Biochemist: The target is a SPOUT methyltransferase from Peptostreptococcaceae, with this sequence: MNITIYQKRINNELFKPLKTEYINRIKKYCNINIQNEIFSIQNKQYFIRISKKANTISSTDFADKISSILTSGYSNIVFLTGDIISSHDDFEISVTKLKTSYEMEIIMLLEQIYRAFKINNNEVYHK

The starting nanobody, numbered straight along its chain, is: EVQLVESGGGVVQPGGSLRLSCVASRIFGDFYQMAWYRQTPGNQRDWLATILGTGSTKYADSVKGRFTVSRDNAKNTVYLQMNSLRPEDTALYYCRDNFYVYWGQGTLVTVSS

Folding the sequences together gives this model.
């Protein structure tokens, strides 16, 4: 299974170590990468838009969502953040109703992806 | 499991209107997101409209201004109001639960004189 996060460029060095930490945790479960531009698409991709227009989602429902995508025959989940343009969005969620910096939104998304894998594998995750 | 049942399809003259309904057996509160698609013979299903749990809507360019998606939470129902129908709108219309990726069986719309 592959996860791709499309994000805007971030120049704040303080976020790099934290992004790397969560990427390293997630890669125990799947291939994950972060990209700044959408390239030509692999078959069976599922596009999830991160925006403030959508409802927030619980960690357990987010874990269920990831599992349902896999059982529907998708092998690639693509998260679209910021104002990245795509041909379509399959699903749309908000990470939080609170105003946050864009960089913090990316970190929260990564943490929730990791938590979803922990939930789906019946593993304990510290609150 | 979610079951989706579309209804309201039929035969209508060009320029006419139809209202499609999609009844869901279960709704996932804040995470409810539904979409409408259509399919003509020999083609893939085309996305038409999406309604988010917040009530926000999106439309394909081909139907903007003519089609309106809405929902009634008390009835677990999503609607597609189709106005100014054209012969090229003839298709099998499907609703989709975007949370669990379930499809209905479809309802046929025929636009002809």
């Amino acid at each position: 299974m592959n996860i791709t996060i499309y994000q805007k460029r971030i120049n704040n060095e303080l976020f790099k170590p934290l992004k790397t930490e969560y990427i390293n945790r997630i890669k125990k479960y799947c291939n994950i990468n972060i990209q700044n531009e959408i390239f030509s698409i692999q078959n069976k991709q599922y596009f999830i838009r991160i925006s403030k227009k959508a409802n927030t989602i619980s960690s357990t429902d987010f874990a269920d969502k990831i599992s349902s995508i896999l059982t529907s025959g998708y092998s690639n989940i693509v998260f679209l953040t910021g104002d990245i343009i795509s041909s379509h969005d399959d699903f749309e969620i908000s990470v939080t109703k609170l105003k946050t910096s864009y960089e913090m939104e990316i970190i929260m998304l990564l943490e929730q992806i990791y938590r979803a894998f922990k939930i789906n594998n019946n593993e304990v995750y510290h609150k | 499991e979610v079951q989706l049942v579309e209804s309201g399809g039929g035969v209508v003259q060009p320029g006419g209107s139809l209202r499609l309904s999609c009844v869901a057996s279960r709704i996932f509160g804040d995470f409810y997101q539904m979409a409408w698609y259509r399919q003509t013979p020999g083609n893939q299903r085309d996305w038409l409209a999406t309604i988010l749990g917040t009530g926000s809507t999106k439309y394909a360019d081909s139907v903007k201004g003519r089609f309106t998606v809405s929902r009634d939470n008390a009835k677990n129902t999503v609607y597609l109001q189709m106005n100014s129908l054209r012969p090229e709108d003839t298709a099998l219309y499907y609703c989709r639960d975007n949370f669990y990726v379930y499809w209905g069986q479809g309802t046929l719309v025929t636009v002809s004189s």

Structural biologist: Every structure and every rise or fall in binding here is a computed prediction, unconfirmed by measurement.

Biochemist: The first candidate carries F31P and V101D. In CDR1, Phe31 rests against the target's Asp61; in CDR3, Val101 lies against its Tyr46 and Ser72. Is affinity likely to rise or fall?

Structural biologist: A large rise is predicted, so this becomes the parent sequence. Pro31 settles against the target's Ile57 and Phe91, while Asp101 hydrogen-bonds to its Tyr46 and forms a salt bridge with its Lys65. Both matches could help, one nonpolar and one charged, although the binder's grip on target Asp90 loosens.

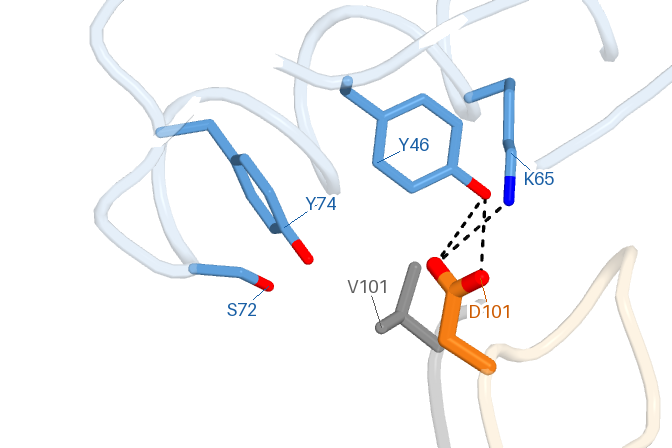
V101D near Tyr46, Lys65, Ser72 and Tyr74, with the old side chain gray, the new one orange and target residues blue. Only one of the repeated predictions is pictured each time, with dashes for its possible hydrogen bonds; only those that persist from model to model count as bonds in the text.

Biochemist: Take F99I with D101V. Phe99 in CDR3 touches the target's Phe91 and bonds through its backbone to Lys65, and Asp101 holds Tyr46 and Lys65. Would this outcompete the parent sequence?

Structural biologist: No, it is predicted to lose badly, with no reliable bound arrangement. Valine cannot form the salt bridge and isoleucine lacks a flat ring, so either loss could matter.

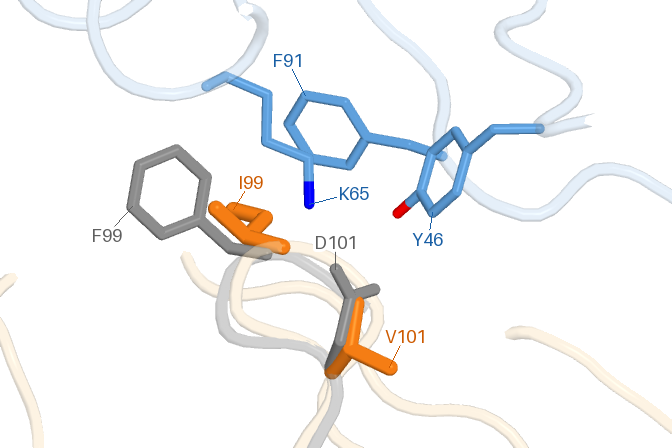
F99I and D101V laid onto the parent's pose, near target Tyr46, Lys65 and Phe91.

Biochemist: Consider G53V and N98Y. Gly53 in CDR2 only grazes the target's Asn55, while the backbone of Asn98 in CDR3 hydrogen-bonds to its Tyr46 and Lys65. How does this candidate bind by comparison?

Structural biologist: Much more weakly, the predictions say, and its position is uncertain. Both swaps add bulk, which might distort the loops and displace those backbone bonds.

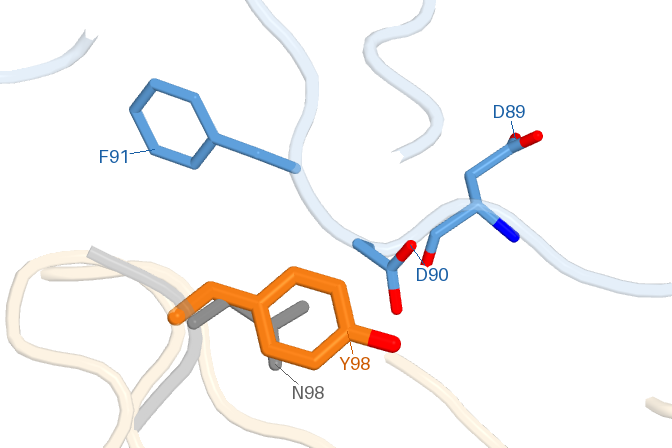
N98Y laid onto the parent's pose, near target Asp89, Asp90 and Phe91.

Biochemist: Is D30H with G53R an upgrade? The binder's Asp30 and Gly53 both just brush the target's Asn55.

Structural biologist: It is a steep predicted downgrade, without a convincing docked structure. Such faint contacts don't explain that, though glycine may allow a backbone shape that larger residues resist.

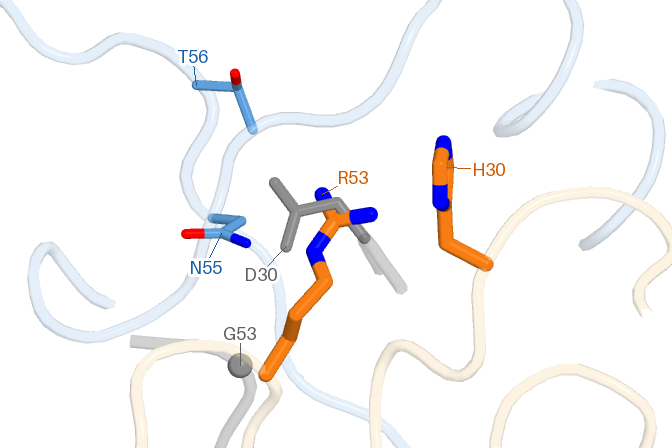
G53R and D30H near target Asn55 and Thr56.

Biochemist: What about T54V, S56N and R96L? In CDR2, Thr54 nestles against the target's Lys53, Ala54 and Asn55, making two hydrogen bonds, and Ser56 skims Lys53. Arg96 in CDR3 bonds to the target's Asp90 backbone. Is affinity gained or lost?

Structural biologist: A heavy loss is expected, and no clear binding mode emerges. Valine has threonine's shape without its hydroxyl, and leucine cannot donate arginine's hydrogen bonds, so lost polar contacts are a plausible cause.

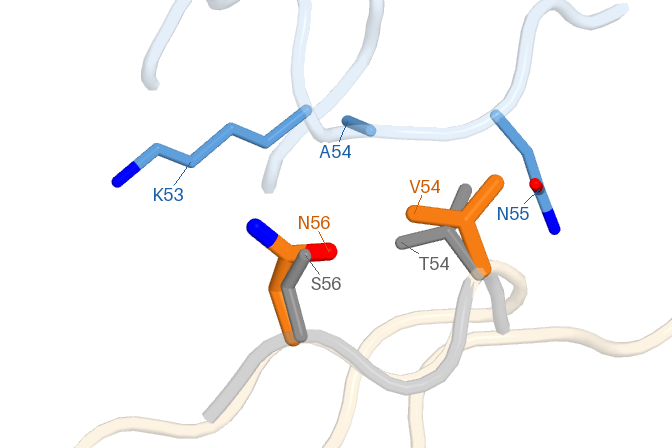
T54V and S56N near target Lys53, Ala54 and Asn55.

Biochemist: Now L52I and F99Y. Leu52 in CDR2 lies against the target's Lys53, Ala54 and Glu92, and Phe99 meets its Lys65 and Phe91. Which way is affinity likely to go?

Structural biologist: Far down, by prediction, with the nanobody's placement unresolved. Moving a branch and adding a hydroxyl are modest changes, so at least one site may demand a close fit.

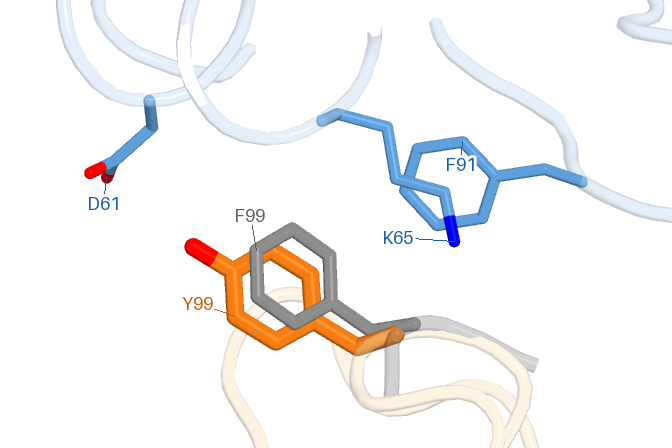
F99Y near target Asp61, Lys65 and Phe91.

Biochemist: Would Q33K with R96G beat the parent sequence? Gln33 in CDR1 touches the target's Phe91 and Glu92, bonding to the latter's backbone, and Arg96 bonds to its Asp90 backbone.

Structural biologist: No, it is expected to trail far behind, lacking a dependable pose. Glycine removes arginine's reach, and lysine may not reproduce the amide's hydrogen bond, despite the acidic neighbor.

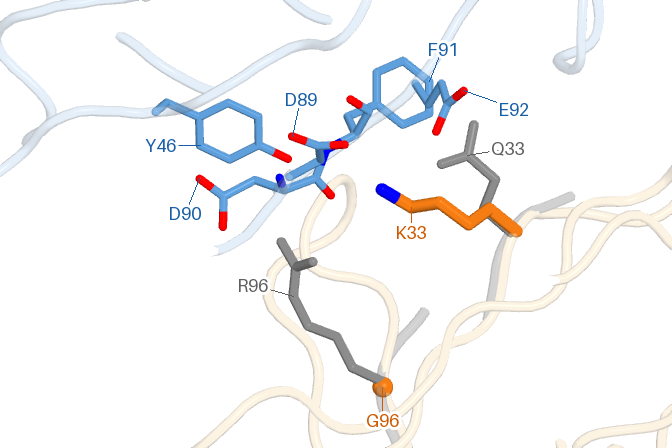
Q33K and R96G laid onto the parent's pose, near target Asp90, Phe91 and Glu92.

Biochemist: How does binding compare with D30S and P31Q? Asp30 hardly reaches the target's Asn55, and Pro31 sits against its Ile57 and Phe91.

Structural biologist: It is modelled as about the same, so the parent sequence stays. Ser30 leans on Asn55 and makes a backbone hydrogen bond to it, while Gln31 keeps Ile57 but loses Phe91. The gain and loss may cancel.

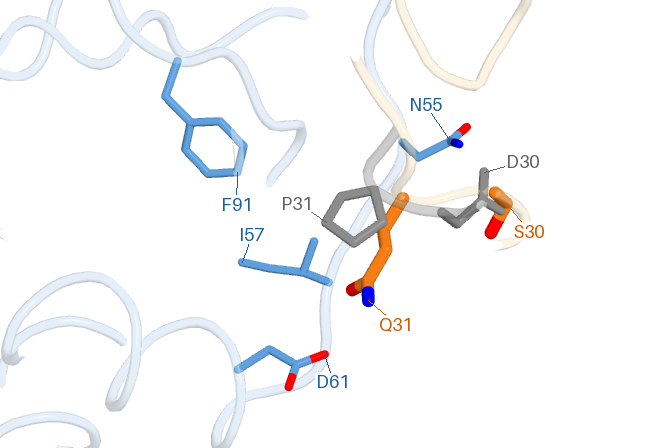
P31Q and D30S near target Asn55, Ile57, Asp61 and Phe91.

Biochemist: Are G29T and S56E an upgrade? Gly29 in CDR1 has no lasting contact with the target, and Ser56 only skims its Lys53.

Structural biologist: Yes, a predicted upgrade, and both carry forward. Thr29 still makes no regular contact and Glu56 scarcely meets Lys53, so their own contacts don't explain it. Elsewhere, the binder's Arg96 trades its backbone bond to target Asp90 for a salt bridge, and Asn98 gains a bond to that backbone. The benefit may be indirect.

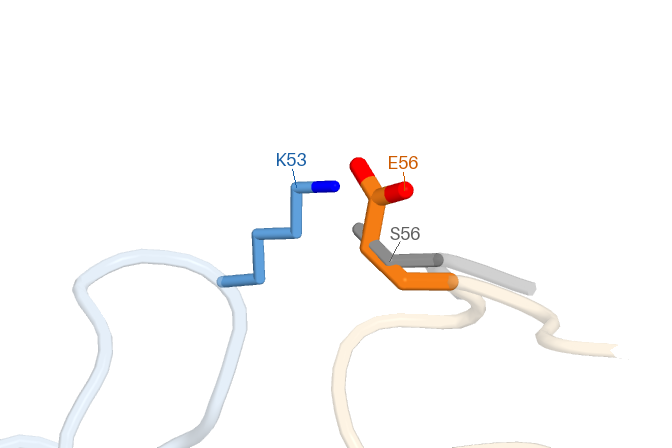
S56E near target Lys53.

Biochemist: Take T54D with D101V. Thr54 bonds to the target's Lys53 and Asn55, and Asp101 to its Tyr46 and Lys65. Does the candidate gain or lose affinity?

Structural biologist: It loses a great deal, computationally. Asp54 merely grazes Lys53, and the binder's Leu52 slips off Lys53 and Ala54. Val101 touches the target's Tyr46, Ser72 and Tyr74, but without the hydrogen bond or salt bridge. That extra packing apparently cannot repay the losses in two loops.

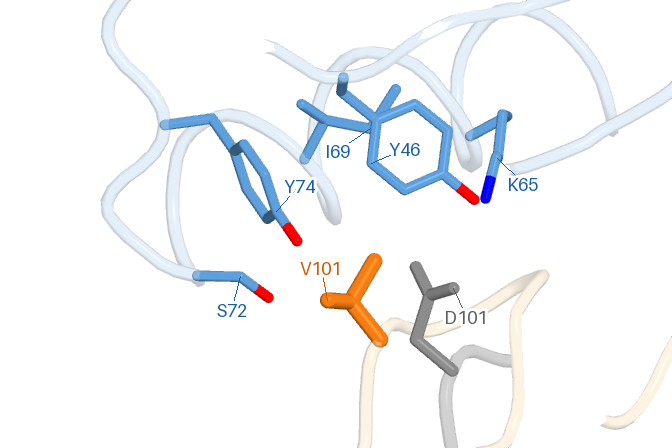
D101V near target Tyr46, Lys65, Ser72 and Tyr74.

Biochemist: Consider K58L and Y100G. Lys58 in CDR2 pairs with the target's Asp89 and Glu92, though it sits near the like-charged Arg49. Tyr100 in CDR3 has no consistent target contact. Is a gain or a loss likely?

Structural biologist: A large loss is predicted, with no trustworthy complex. Leucine would relieve any repulsion but forfeit two salt bridges, and glycine might leave CDR3 too flexible.

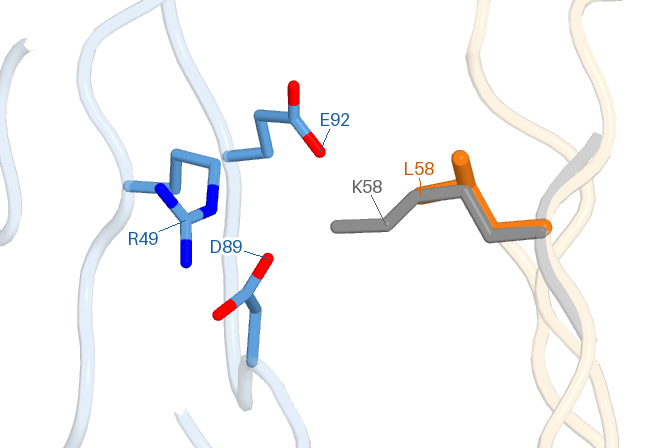
K58L laid onto the parent's pose, near target Arg49, Asp89 and Glu92.

Biochemist: Would D30K, P31Q and Y32N outcompete the parent sequence? Here Asp30 hydrogen-bonds to the target's Asn55, Pro31 touches its Ile57, and Tyr32 makes no stable contact with it.

Structural biologist: Yes, plausibly: binding is predicted to improve, and all three join the parent sequence. Lys30 forms a salt bridge with the target's Asp61, Gln31 bonds to its Thr56 backbone and touches Phe91, and Asn32 stays out of contact. The binder's Arg96 also adds bonds to target Tyr46 and Asp90. Since Gln31 gave no net gain alongside Ser30, the new charge pair is an attractive explanation, though it isn't isolated.

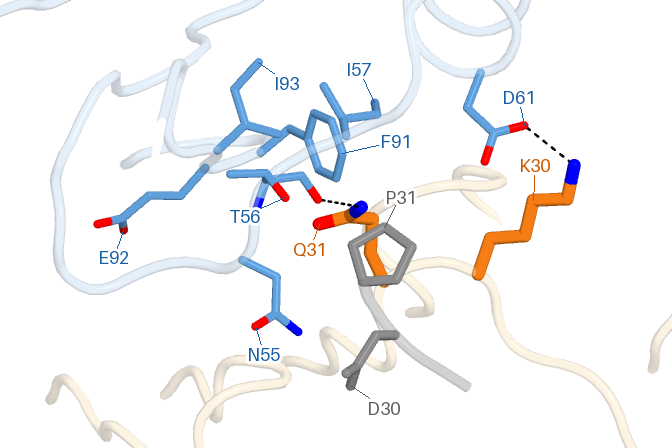
P31Q and D30K near target Asn55, Thr56, Asp61 and Phe91.

Biochemist: Describe the binding with G53E, F99L and D101N. Gly53 brushes the target's Asn55, Phe99 lies against its Asp61, Lys65 and Phe91, and Asp101 holds its Tyr46 and Lys65.

Structural biologist: It is modelled as far weaker, and the nanobody shifts. Glu53 bonds to the Asn55 backbone, but Leu99 no longer packs against Asp61 or Lys65, and Asn101 keeps Tyr46 without the salt bridge. Lys30 and Gln31 also lose their bonds to target Asp61 and Thr56. The lost charge pairs and packing probably outweigh the new bond.

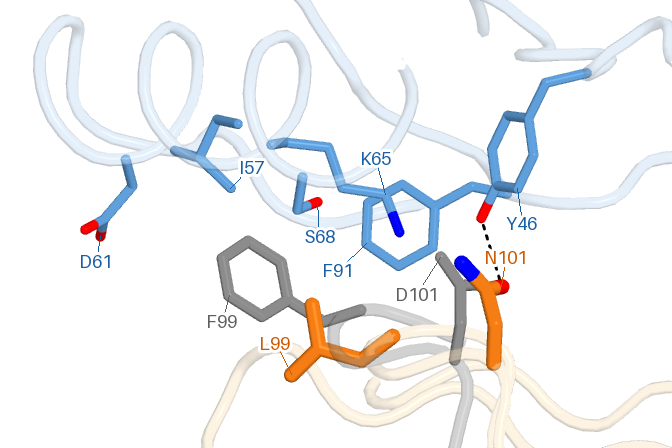
F99L and D101N near target Tyr46, Asp61, Lys65 and Phe91.

Biochemist: Is the combination of Q33N, G53L and F99I an upgrade? Gln33 meets the target's Phe91 and Glu92, Gly53 grazes its Asn55, and Phe99 spans its Asp61, Lys65 and Phe91.

Structural biologist: No, the prediction is a severe downgrade, with no settled docking. Asparagine may be too short to reach the Glu92 backbone, and the candidate also gives up the glycine and the aromatic ring, so the cause is ambiguous.

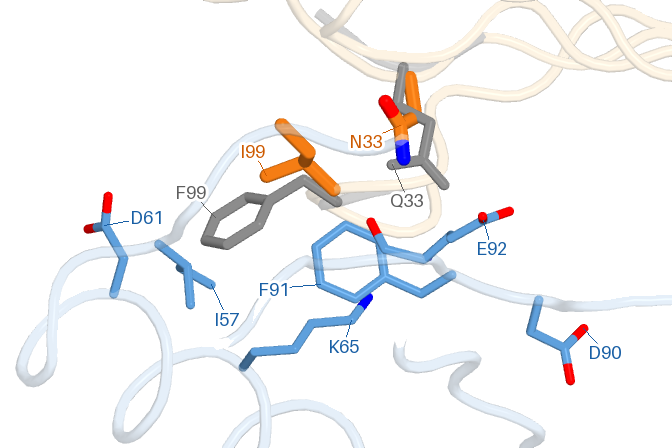
F99I and Q33N laid onto the parent's pose, near target Asp61, Lys65, Phe91 and Glu92.

Biochemist: What happens to affinity with R96I, F99L and D101L? Arg96 bonds to the target's Tyr46 and Asp90, Phe99 rests on its Asp61, Lys65 and Phe91, and Asp101 engages its Tyr46 and Lys65.

Structural biologist: It is expected to fall sharply, and the bound position is unclear. These aliphatic side chains can supply neither of CDR3's salt bridges, which probably suits this partly charged surface poorly.

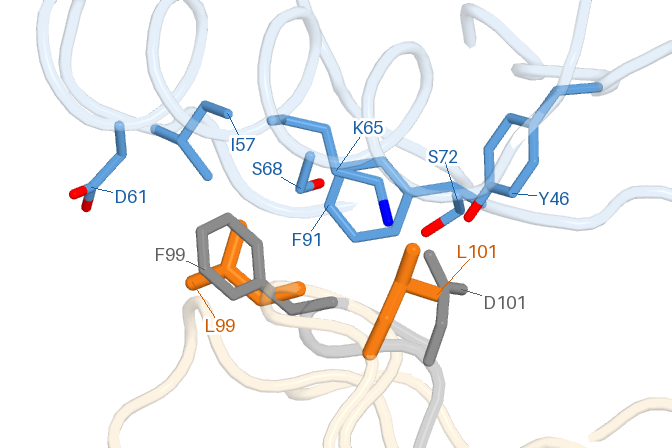
F99L and D101L near target Tyr46, Asp61, Lys65 and Phe91.

Biochemist: Assess K30S with Q31L. Lys30 pairs with the target's Asp61, while Gln31 bonds to its Thr56 backbone and touches Phe91. Is affinity likely to rise or fall?

Structural biologist: A fall is predicted, so the parent sequence stands. Ser30 makes a backbone bond to the target's Asn55 and Leu31 lies against its Ile57 and Asp61, but the salt bridge and Thr56 bond vanish. The binder's Arg96 also loses hydrogen bonds. Those polar contacts seem worth more than their replacements.

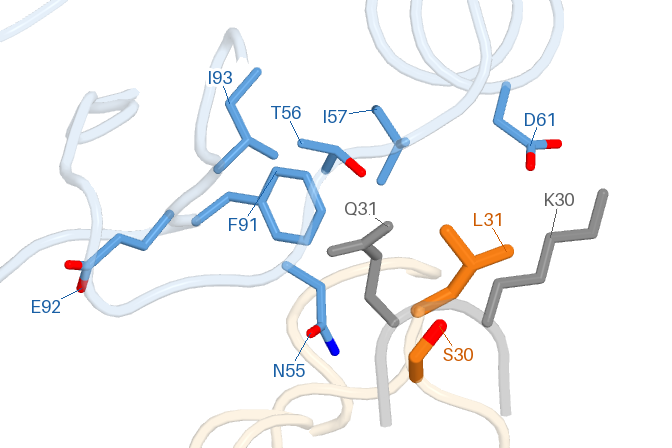
Q31L and K30S near target Asn55, Thr56, Ile57 and Asp61.

Biochemist: Which design comes out best overall?

Structural biologist: The one carrying G29T, D30K, F31Q, Y32N, S56E and V101D relative to the start. It is predicted to bind far better, through a confidently modelled interface. Its sequence is: EVQLVESGGGVVQPGGSLRLSCVASRIFTKQNQMAWYRQTPGNQRDWLATILGTGETKYADSVKGRFTVSRDNAKNTVYLQMNSLRPEDTALYYCRDNFYDYWGQGTLVTVSS

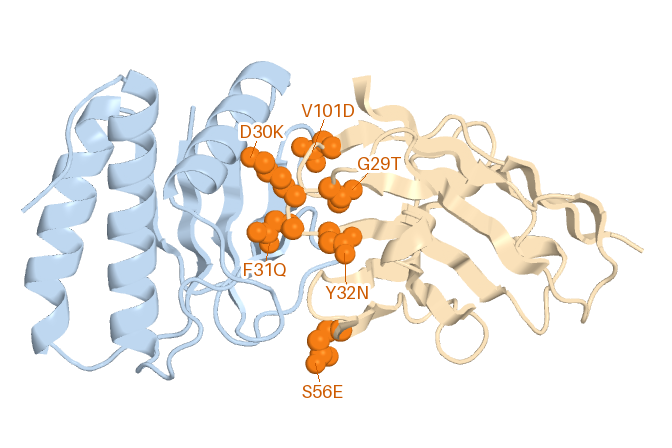
The whole final complex, with the target pale blue, the binder pale orange and side chains that differ from the start as orange spheres.

Biochemist: So what does this target want from a binder?

Structural biologist: The predictions favor matched charges around an aromatic contact. The binder's Lys30 pairs with target Asp61, Lys58 with Asp89 and Glu92, Arg96 with Asp90, and Asp101 with Lys65. Its Phe99 rests against the target's Asp61, Lys65 and Phe91, and Leu52 against the loop at Lys53 and Ala54. Neutral polar side chains, the binder's Gln31, Gln33, Thr54 and Asn98, hydrogen-bond to exposed target backbone.

They disfavor hydrophobic replacements for those charged and polar residues, and every candidate that replaces Gly53 or Phe99 is predicted to fare far worse. Because the swaps always come in groups, each single-position preference remains an inference.